Client: One phenylalanine stands out as the only aromatic residue in the site I am asking about, on an ABC-three component systems C-terminal domain-containing protein from Acinetobacter.

The target sequence is: MNIQKDISTDGGDLAGRDIDKRQYHYNFESNENTLLLMPYLEIVKKIEQGLTVDIEEQIDDILHYSGVIREDARGLEKKLEDSGRSYLIRQALRYKLKASRLITQHQDSLAFQYLVGRVLARIEVTFNNLIKPLILANEPIAVVETAIHKEVIIPIEKLLVGTPLGSHSECVQHLLYFLAGNCHISWDKEC

My starting minibinder, 63 residues long, is: GEEEEEEEEEEEEEEEEKQEIFMEILKLLKLINKYSKSGDDEVVKELREERKVLQEKYFKLIQ

Consultant: That is the target's F178, which meets the binder's F22. The binder's first helix also lies against target residues I59, I62 and L63 and near the acidic D54, E56 and D60, while its second helix covers the stretch from L97 to D108. Every structure and binding outcome I describe is computed, not measured.

Client: What does F59Y do, in the binder's second helix?

Consultant: Predicted affinity falls. The phenylalanine rests against the target's T104 and Q105. Tyrosine adds only a hydroxyl, which may lack room or a partner there, but the model cannot place this variant reliably, so that is an inference.

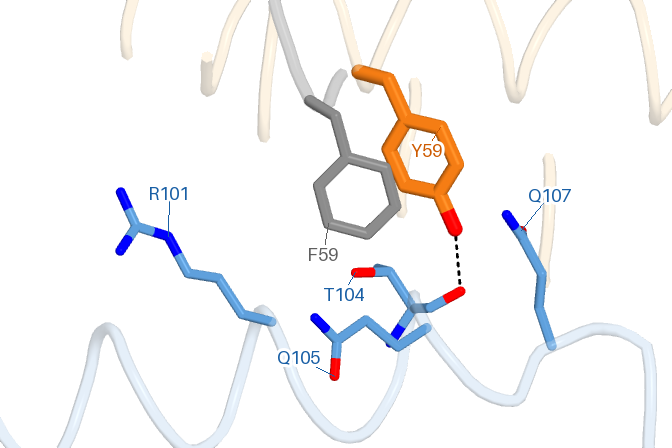
F59Y near target R101, T104, Q105 and Q107, with the old side chain gray, the new one orange and target residues blue. In every panel, a dashed line is a polar contact in that particular model; the text counts only contacts that most of the models share.

Client: And F59I at the same position?

Consultant: It too is predicted to bind worse, again without a dependable bound structure. Isoleucine is hydrophobic but shorter and branched, and probably cannot cover the target's T104 and Q105 as a flat ring does.

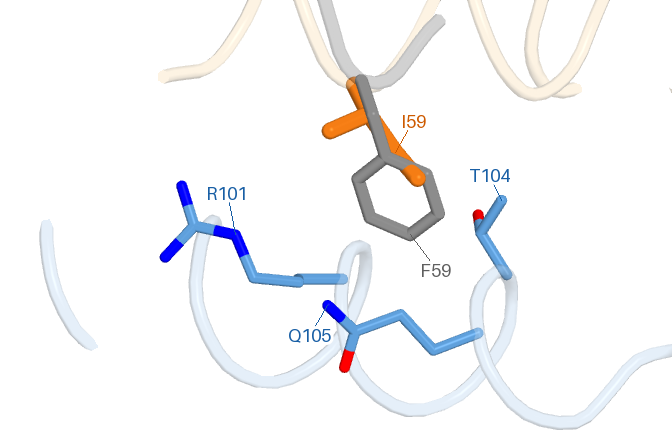
F59I beside target R101, T104 and Q105.

Client: Next is N33K, in the first helix.

Consultant: Predicted affinity falls sharply. The asparagine sits against the target's I59, and the lysine variant has no clear placement. Although acidic target residues are nearby, a long, charged side chain may fit this particular spot poorly.

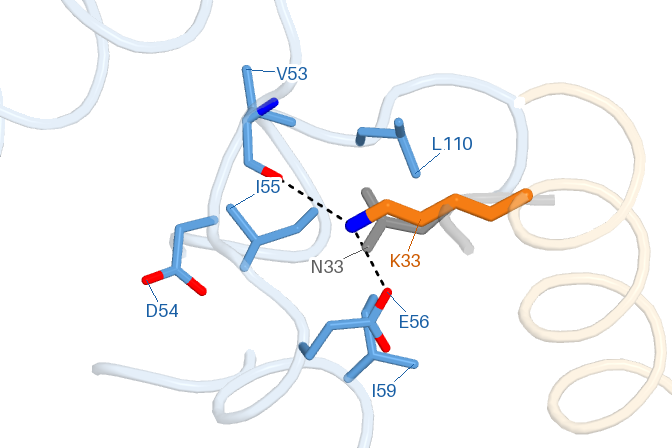
N33K among target V53, D54, I55, E56, I59 and L110.

Client: How does R51M fare, in the second helix?

Consultant: It is predicted to strengthen binding greatly, and it becomes the current lead. The arginine lies against the target's Q107 and D108. Methionine keeps those contacts and adds a backbone hydrogen bond to Q107. Elsewhere, binder R48 gains a hydrogen bond to the backbone of target D108, and binder Q55 settles against target T104 and Q107. A slimmer, uncharged side chain seems to let the helix seat more closely on this loop.

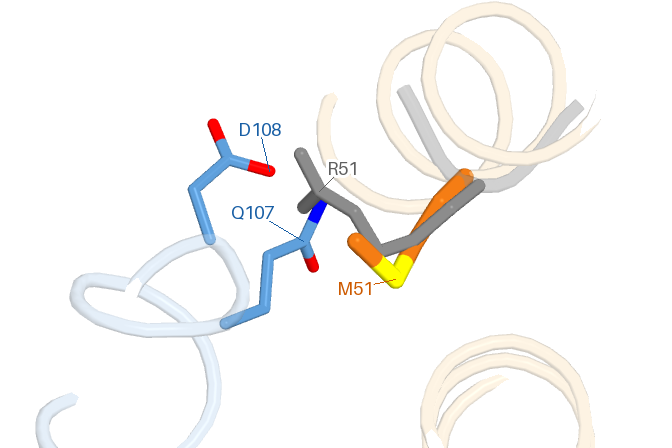
R51M with target Q107 and D108.

Client: Building on that lead, what about M51Y?

Consultant: The model makes it far less likely to bind. Methionine's fit against the target's Q107 and D108, with its backbone hydrogen bond, gives way to an uncertain arrangement. Removing the original charge is apparently not enough, and a rigid ring may be too bulky here.

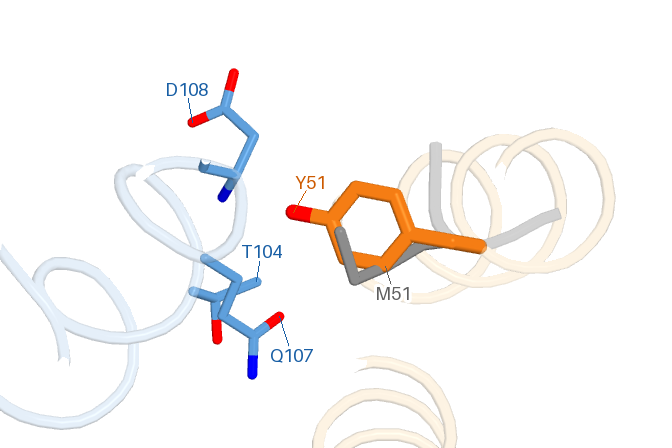
M51Y near target T104, Q107 and D108.

Client: What happens with F59N?

Consultant: This edit is predicted to be very damaging. In the current lead, the phenylalanine touches the target's R101 as well as T104 and Q105, whereas the small, polar asparagine holds no lasting contact. Binder R48 and M51 lose their hydrogen bonds to the target loop, and binder L29 leaves target I59. New contacts, from binder F22 to T104 and binder K37 to T52, do not compensate.

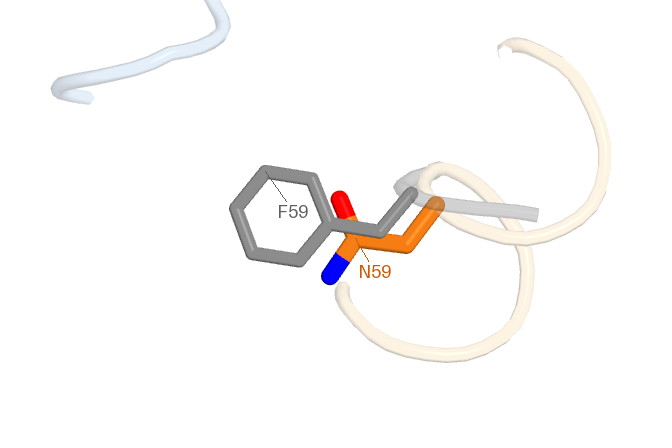
F59N, with the old binder laid onto the new pose and no target residue close enough to be drawn.

Client: And its neighbor, with Y58S?

Consultant: Predicted affinity drops steeply. The tyrosine leans on the target's T104, and serine is probably too short to reach that surface. The variant's position is too uncertain to show what replaces the contact.

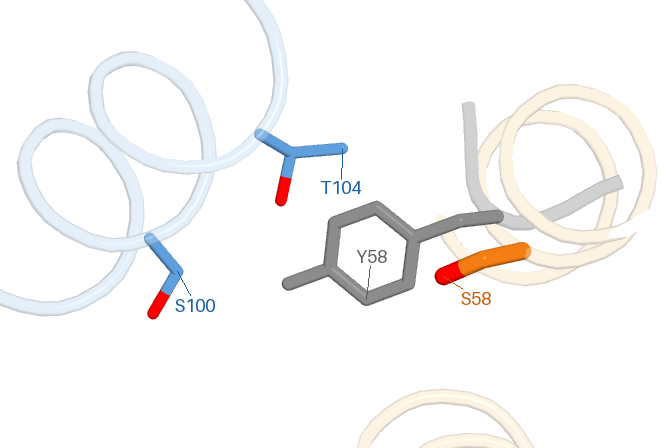
Y58S near target S100 and T104, with the variant laid onto the earlier design's pose.

Client: What does F59I do now that M51 is present?

Consultant: It is predicted to bind much worse than the current lead. Isoleucine only grazes the target's R101, T104 and Q105, where phenylalanine sits firmly. Binder Y58 picks up target S100, but R48 and M51 lose their hydrogen bonds and M51 leaves target D108. As with asparagine, losing the ring seems to loosen the helix well beyond the edited position.

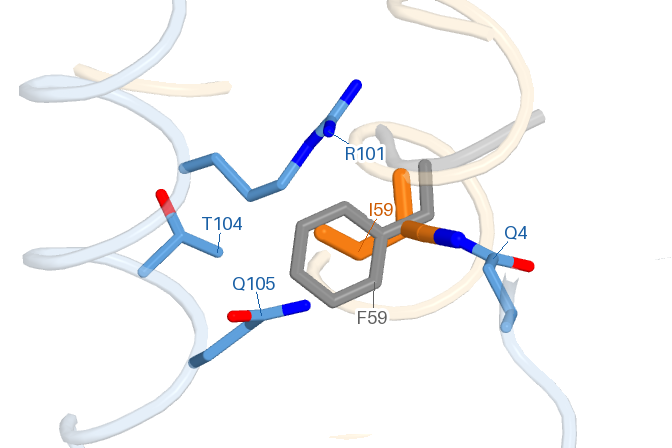
F59I with target R101, T104 and Q105.

Client: How about Q19Y, in the first helix?

Consultant: It is predicted to weaken binding. The glutamine hydrogen-bonds to the backbone of the target's S66, and tyrosine trades that for contact with G67 and V68. Binder K37 gains target T52, while M51 loses target D108. The hydrogen bond appears to be worth more than the ring's added surface.

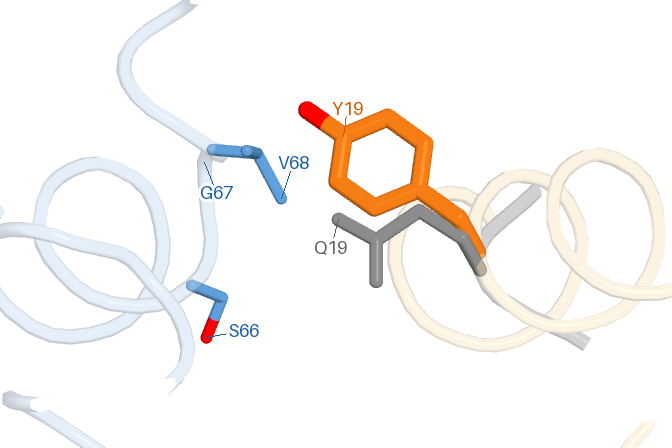
Q19Y beside target S66, G67 and V68.

Client: What comes of L29Q?

Consultant: The design becomes much less likely to bind, by the model, and has no trustworthy placement. This first-helix leucine nestles among the target's I59, L110 and Q113. Glutamine would put an amide into a largely greasy patch, probably giving up water without finding good partners.

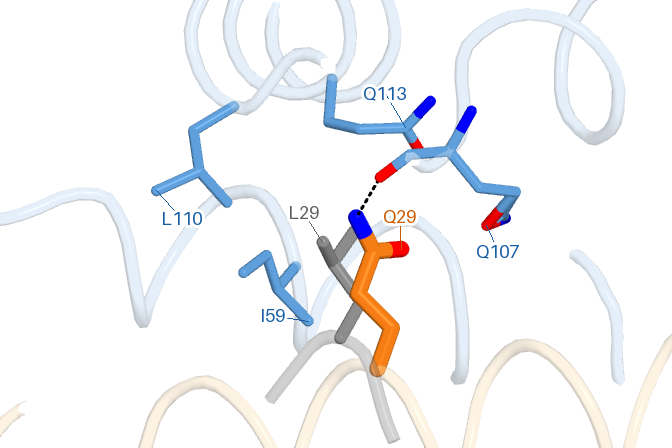
L29Q among target I59, Q107, L110 and Q113.

Client: And F22I, opposite the target's phenylalanine?

Consultant: Predicted affinity falls a long way. The binder's ring spans target S66, S100, I103 and F178, bridging separate stretches of the chain. The model finds no convincing arrangement with isoleucine, which plausibly leaves that space underfilled and gives up the contact between aromatic rings.

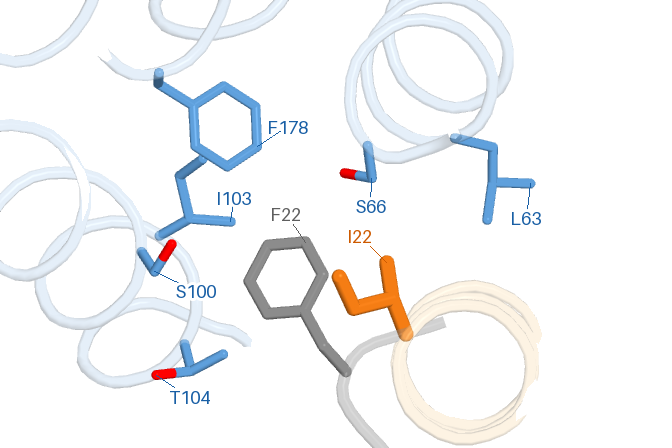
F22I among target L63, S66, S100, I103, T104 and F178.

Client: What is the result of I25V, a turn further along?

Consultant: It is predicted to bind far worse. Valine, one carbon smaller, still touches the target's Q107 as isoleucine does, so its own contact does not explain the loss. Binder M51 loses its hydrogen bond to Q107 and its contact with D108, while binder Q55 gains a hydrogen bond to Q107. The extra carbon may help hold that loop in register.

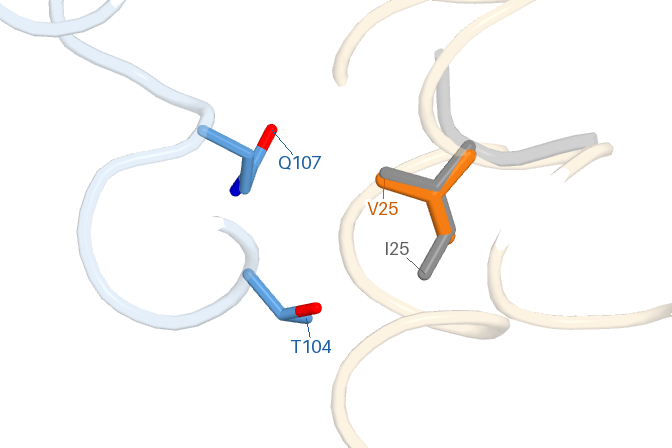
I25V with target T104 and Q107.

Client: What about N33R?

Consultant: The edit is predicted to be severely damaging. Asparagine fits against the target's I59, but with arginine the binder cannot be placed with confidence. Together with the lysine round, this suggests that the position has little tolerance for long, positive side chains.

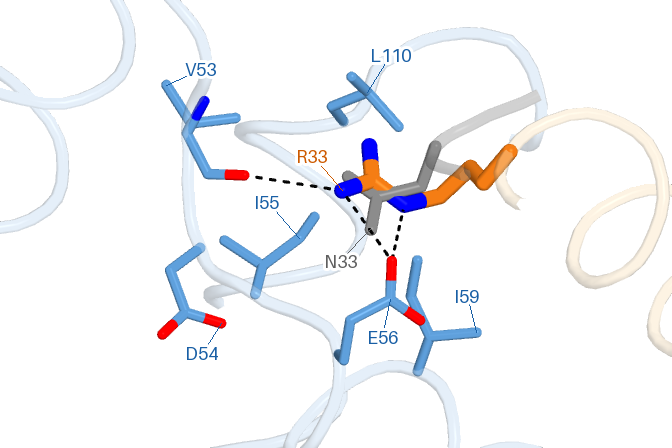
N33R among target V53, D54, I55, E56, I59 and L110.

Client: Moving to the second helix, how does Q55N do?

Consultant: It is predicted to weaken binding substantially. The glutamine hydrogen-bonds to the backbone of the target's T104 and lies along T104 and Q107. Asparagine offers the same amide on a shorter stem and may not reach, though the variant's structure is too uncertain to confirm that.

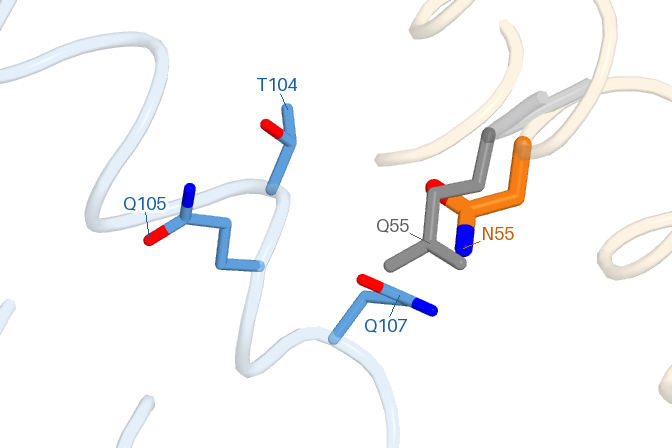
Q55N near target T104, Q105 and Q107.

Client: And Q55R?

Consultant: Predicted affinity falls, though less than with asparagine. Arginine keeps the hydrogen bond to the target's T104 backbone and adds one to that of Q105, but it lacks glutamine's snug contact with T104 and Q107. Binder M51 also loses its hydrogen bond, and binder F59 leaves target R101. Extra hydrogen bonding seems not to repay the poorer fit.

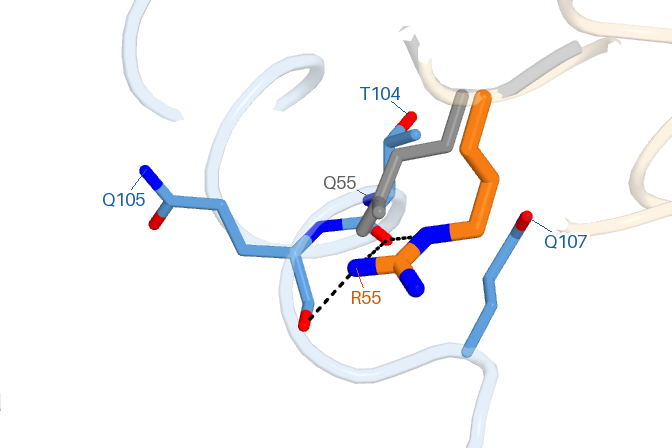
Q55R with target T104, Q105 and Q107.

Client: What if the edit is Q55L?

Consultant: That is predicted to bind much worse. Leucine still touches the target's Q107, but it cannot make glutamine's hydrogen bond and no longer meets T104. In the first helix, I25 loses target Q107 and L29 loses target I59 and L110. Taken together, these variants suggest a need for reach, a hydrogen-bond donor and modest bulk.

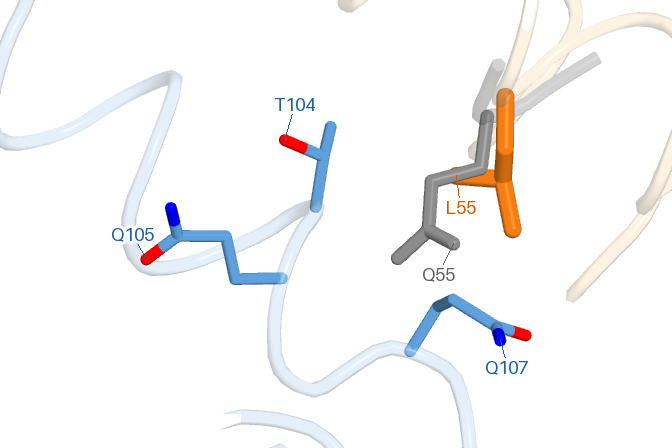
Q55L beside target T104, Q105 and Q107.

Client: How does K34R fare, in the first helix?

Consultant: Predicted affinity rises, and this becomes the current lead, with M51 retained. The lysine has no persistent contact with the target, while arginine forms a salt bridge with E56. Next door, binder N33 gains hydrogen bonds to the backbone of target V53 and E56. Arginine's longer reach and broad charged group probably let it catch the acid and steady this end of the helix.

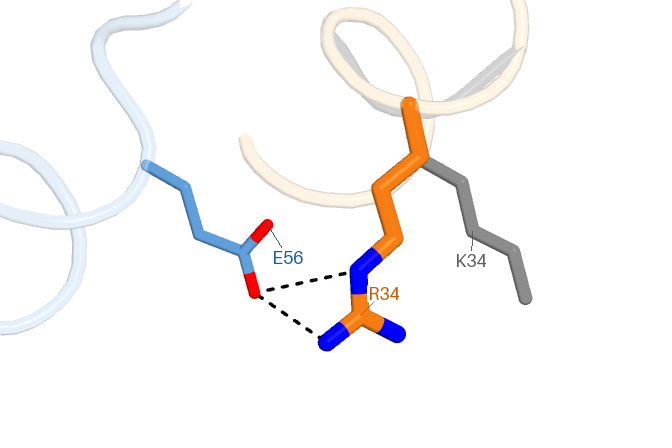
K34R with target E56.

Client: And M23Q, earlier in that helix?

Consultant: It is predicted to be tolerated, with binding about unchanged, so the current lead stays. Methionine rests on the target's S66, whereas glutamine hydrogen-bonds to S66 and touches L63. Binder K27 also gains target L63, and K37 gains target T52. These added contacts bring no clear computed benefit.

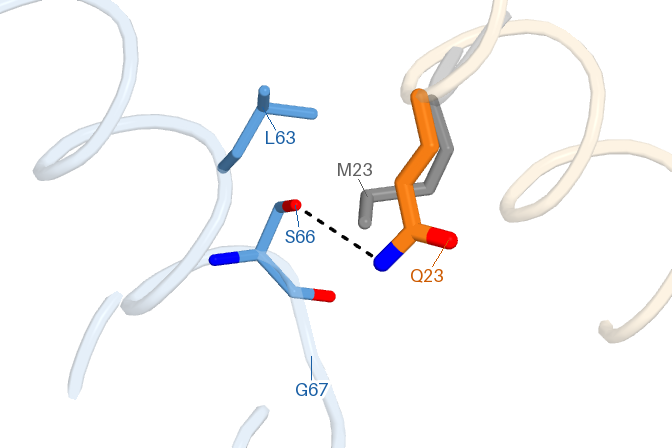
M23Q near target L63, S66 and G67.

Client: Which design comes out best overall?

Consultant: The one carrying R51M and K34R. It is predicted to bind far better than the starting design, and its interface is modelled with confidence.

Its sequence is: GEEEEEEEEEEEEEEEEKQEIFMEILKLLKLINRYSKSGDDEVVKELREEMKVLQEKYFKLIQ

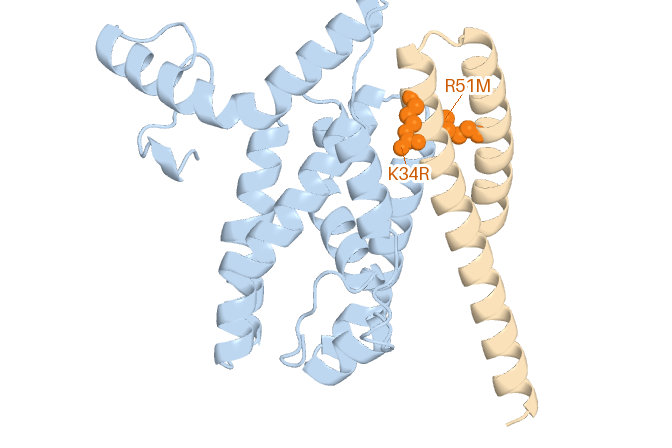
The whole final complex, with the target pale blue, the binder pale orange and the side chains that differ from the start as orange spheres.

Client: So what does this target want from a binder?

Consultant: The predictions favor well-fitted nonpolar side chains along the first helix: an aromatic F22 against the target's I103 and F178, L29 against I59 and L110, and the full length of I25 against Q107. Binder L26 touches target I62 and L63, but no edit tests it. On the second helix they favor the rings of Y58 and F59 over the region around target T104, and a flexible, uncharged M51 at the Q107 and D108 loop.

Among polar residues, they favor side chains that reach the target's backbone without crowding it: Q19 at S66, Q55 at T104, and a compact N33 at V53, I55 and E56. Positive charge suits position 34, where arginine pairs with target E56. Binder K30, K37 and R48 likewise pair with target D60, D54 and D108, though their individual worth is untested. Position 23 accepts methionine or glutamine.

The predictions disfavor shrinking binder positions 22, 25, 55, 58 or 59, making 29 polar, placing lysine or arginine at 33, using arginine or leucine at 55, and introducing tyrosine at 19, 51 or 59. Here, a close fit appears to matter more than simply adding contacts.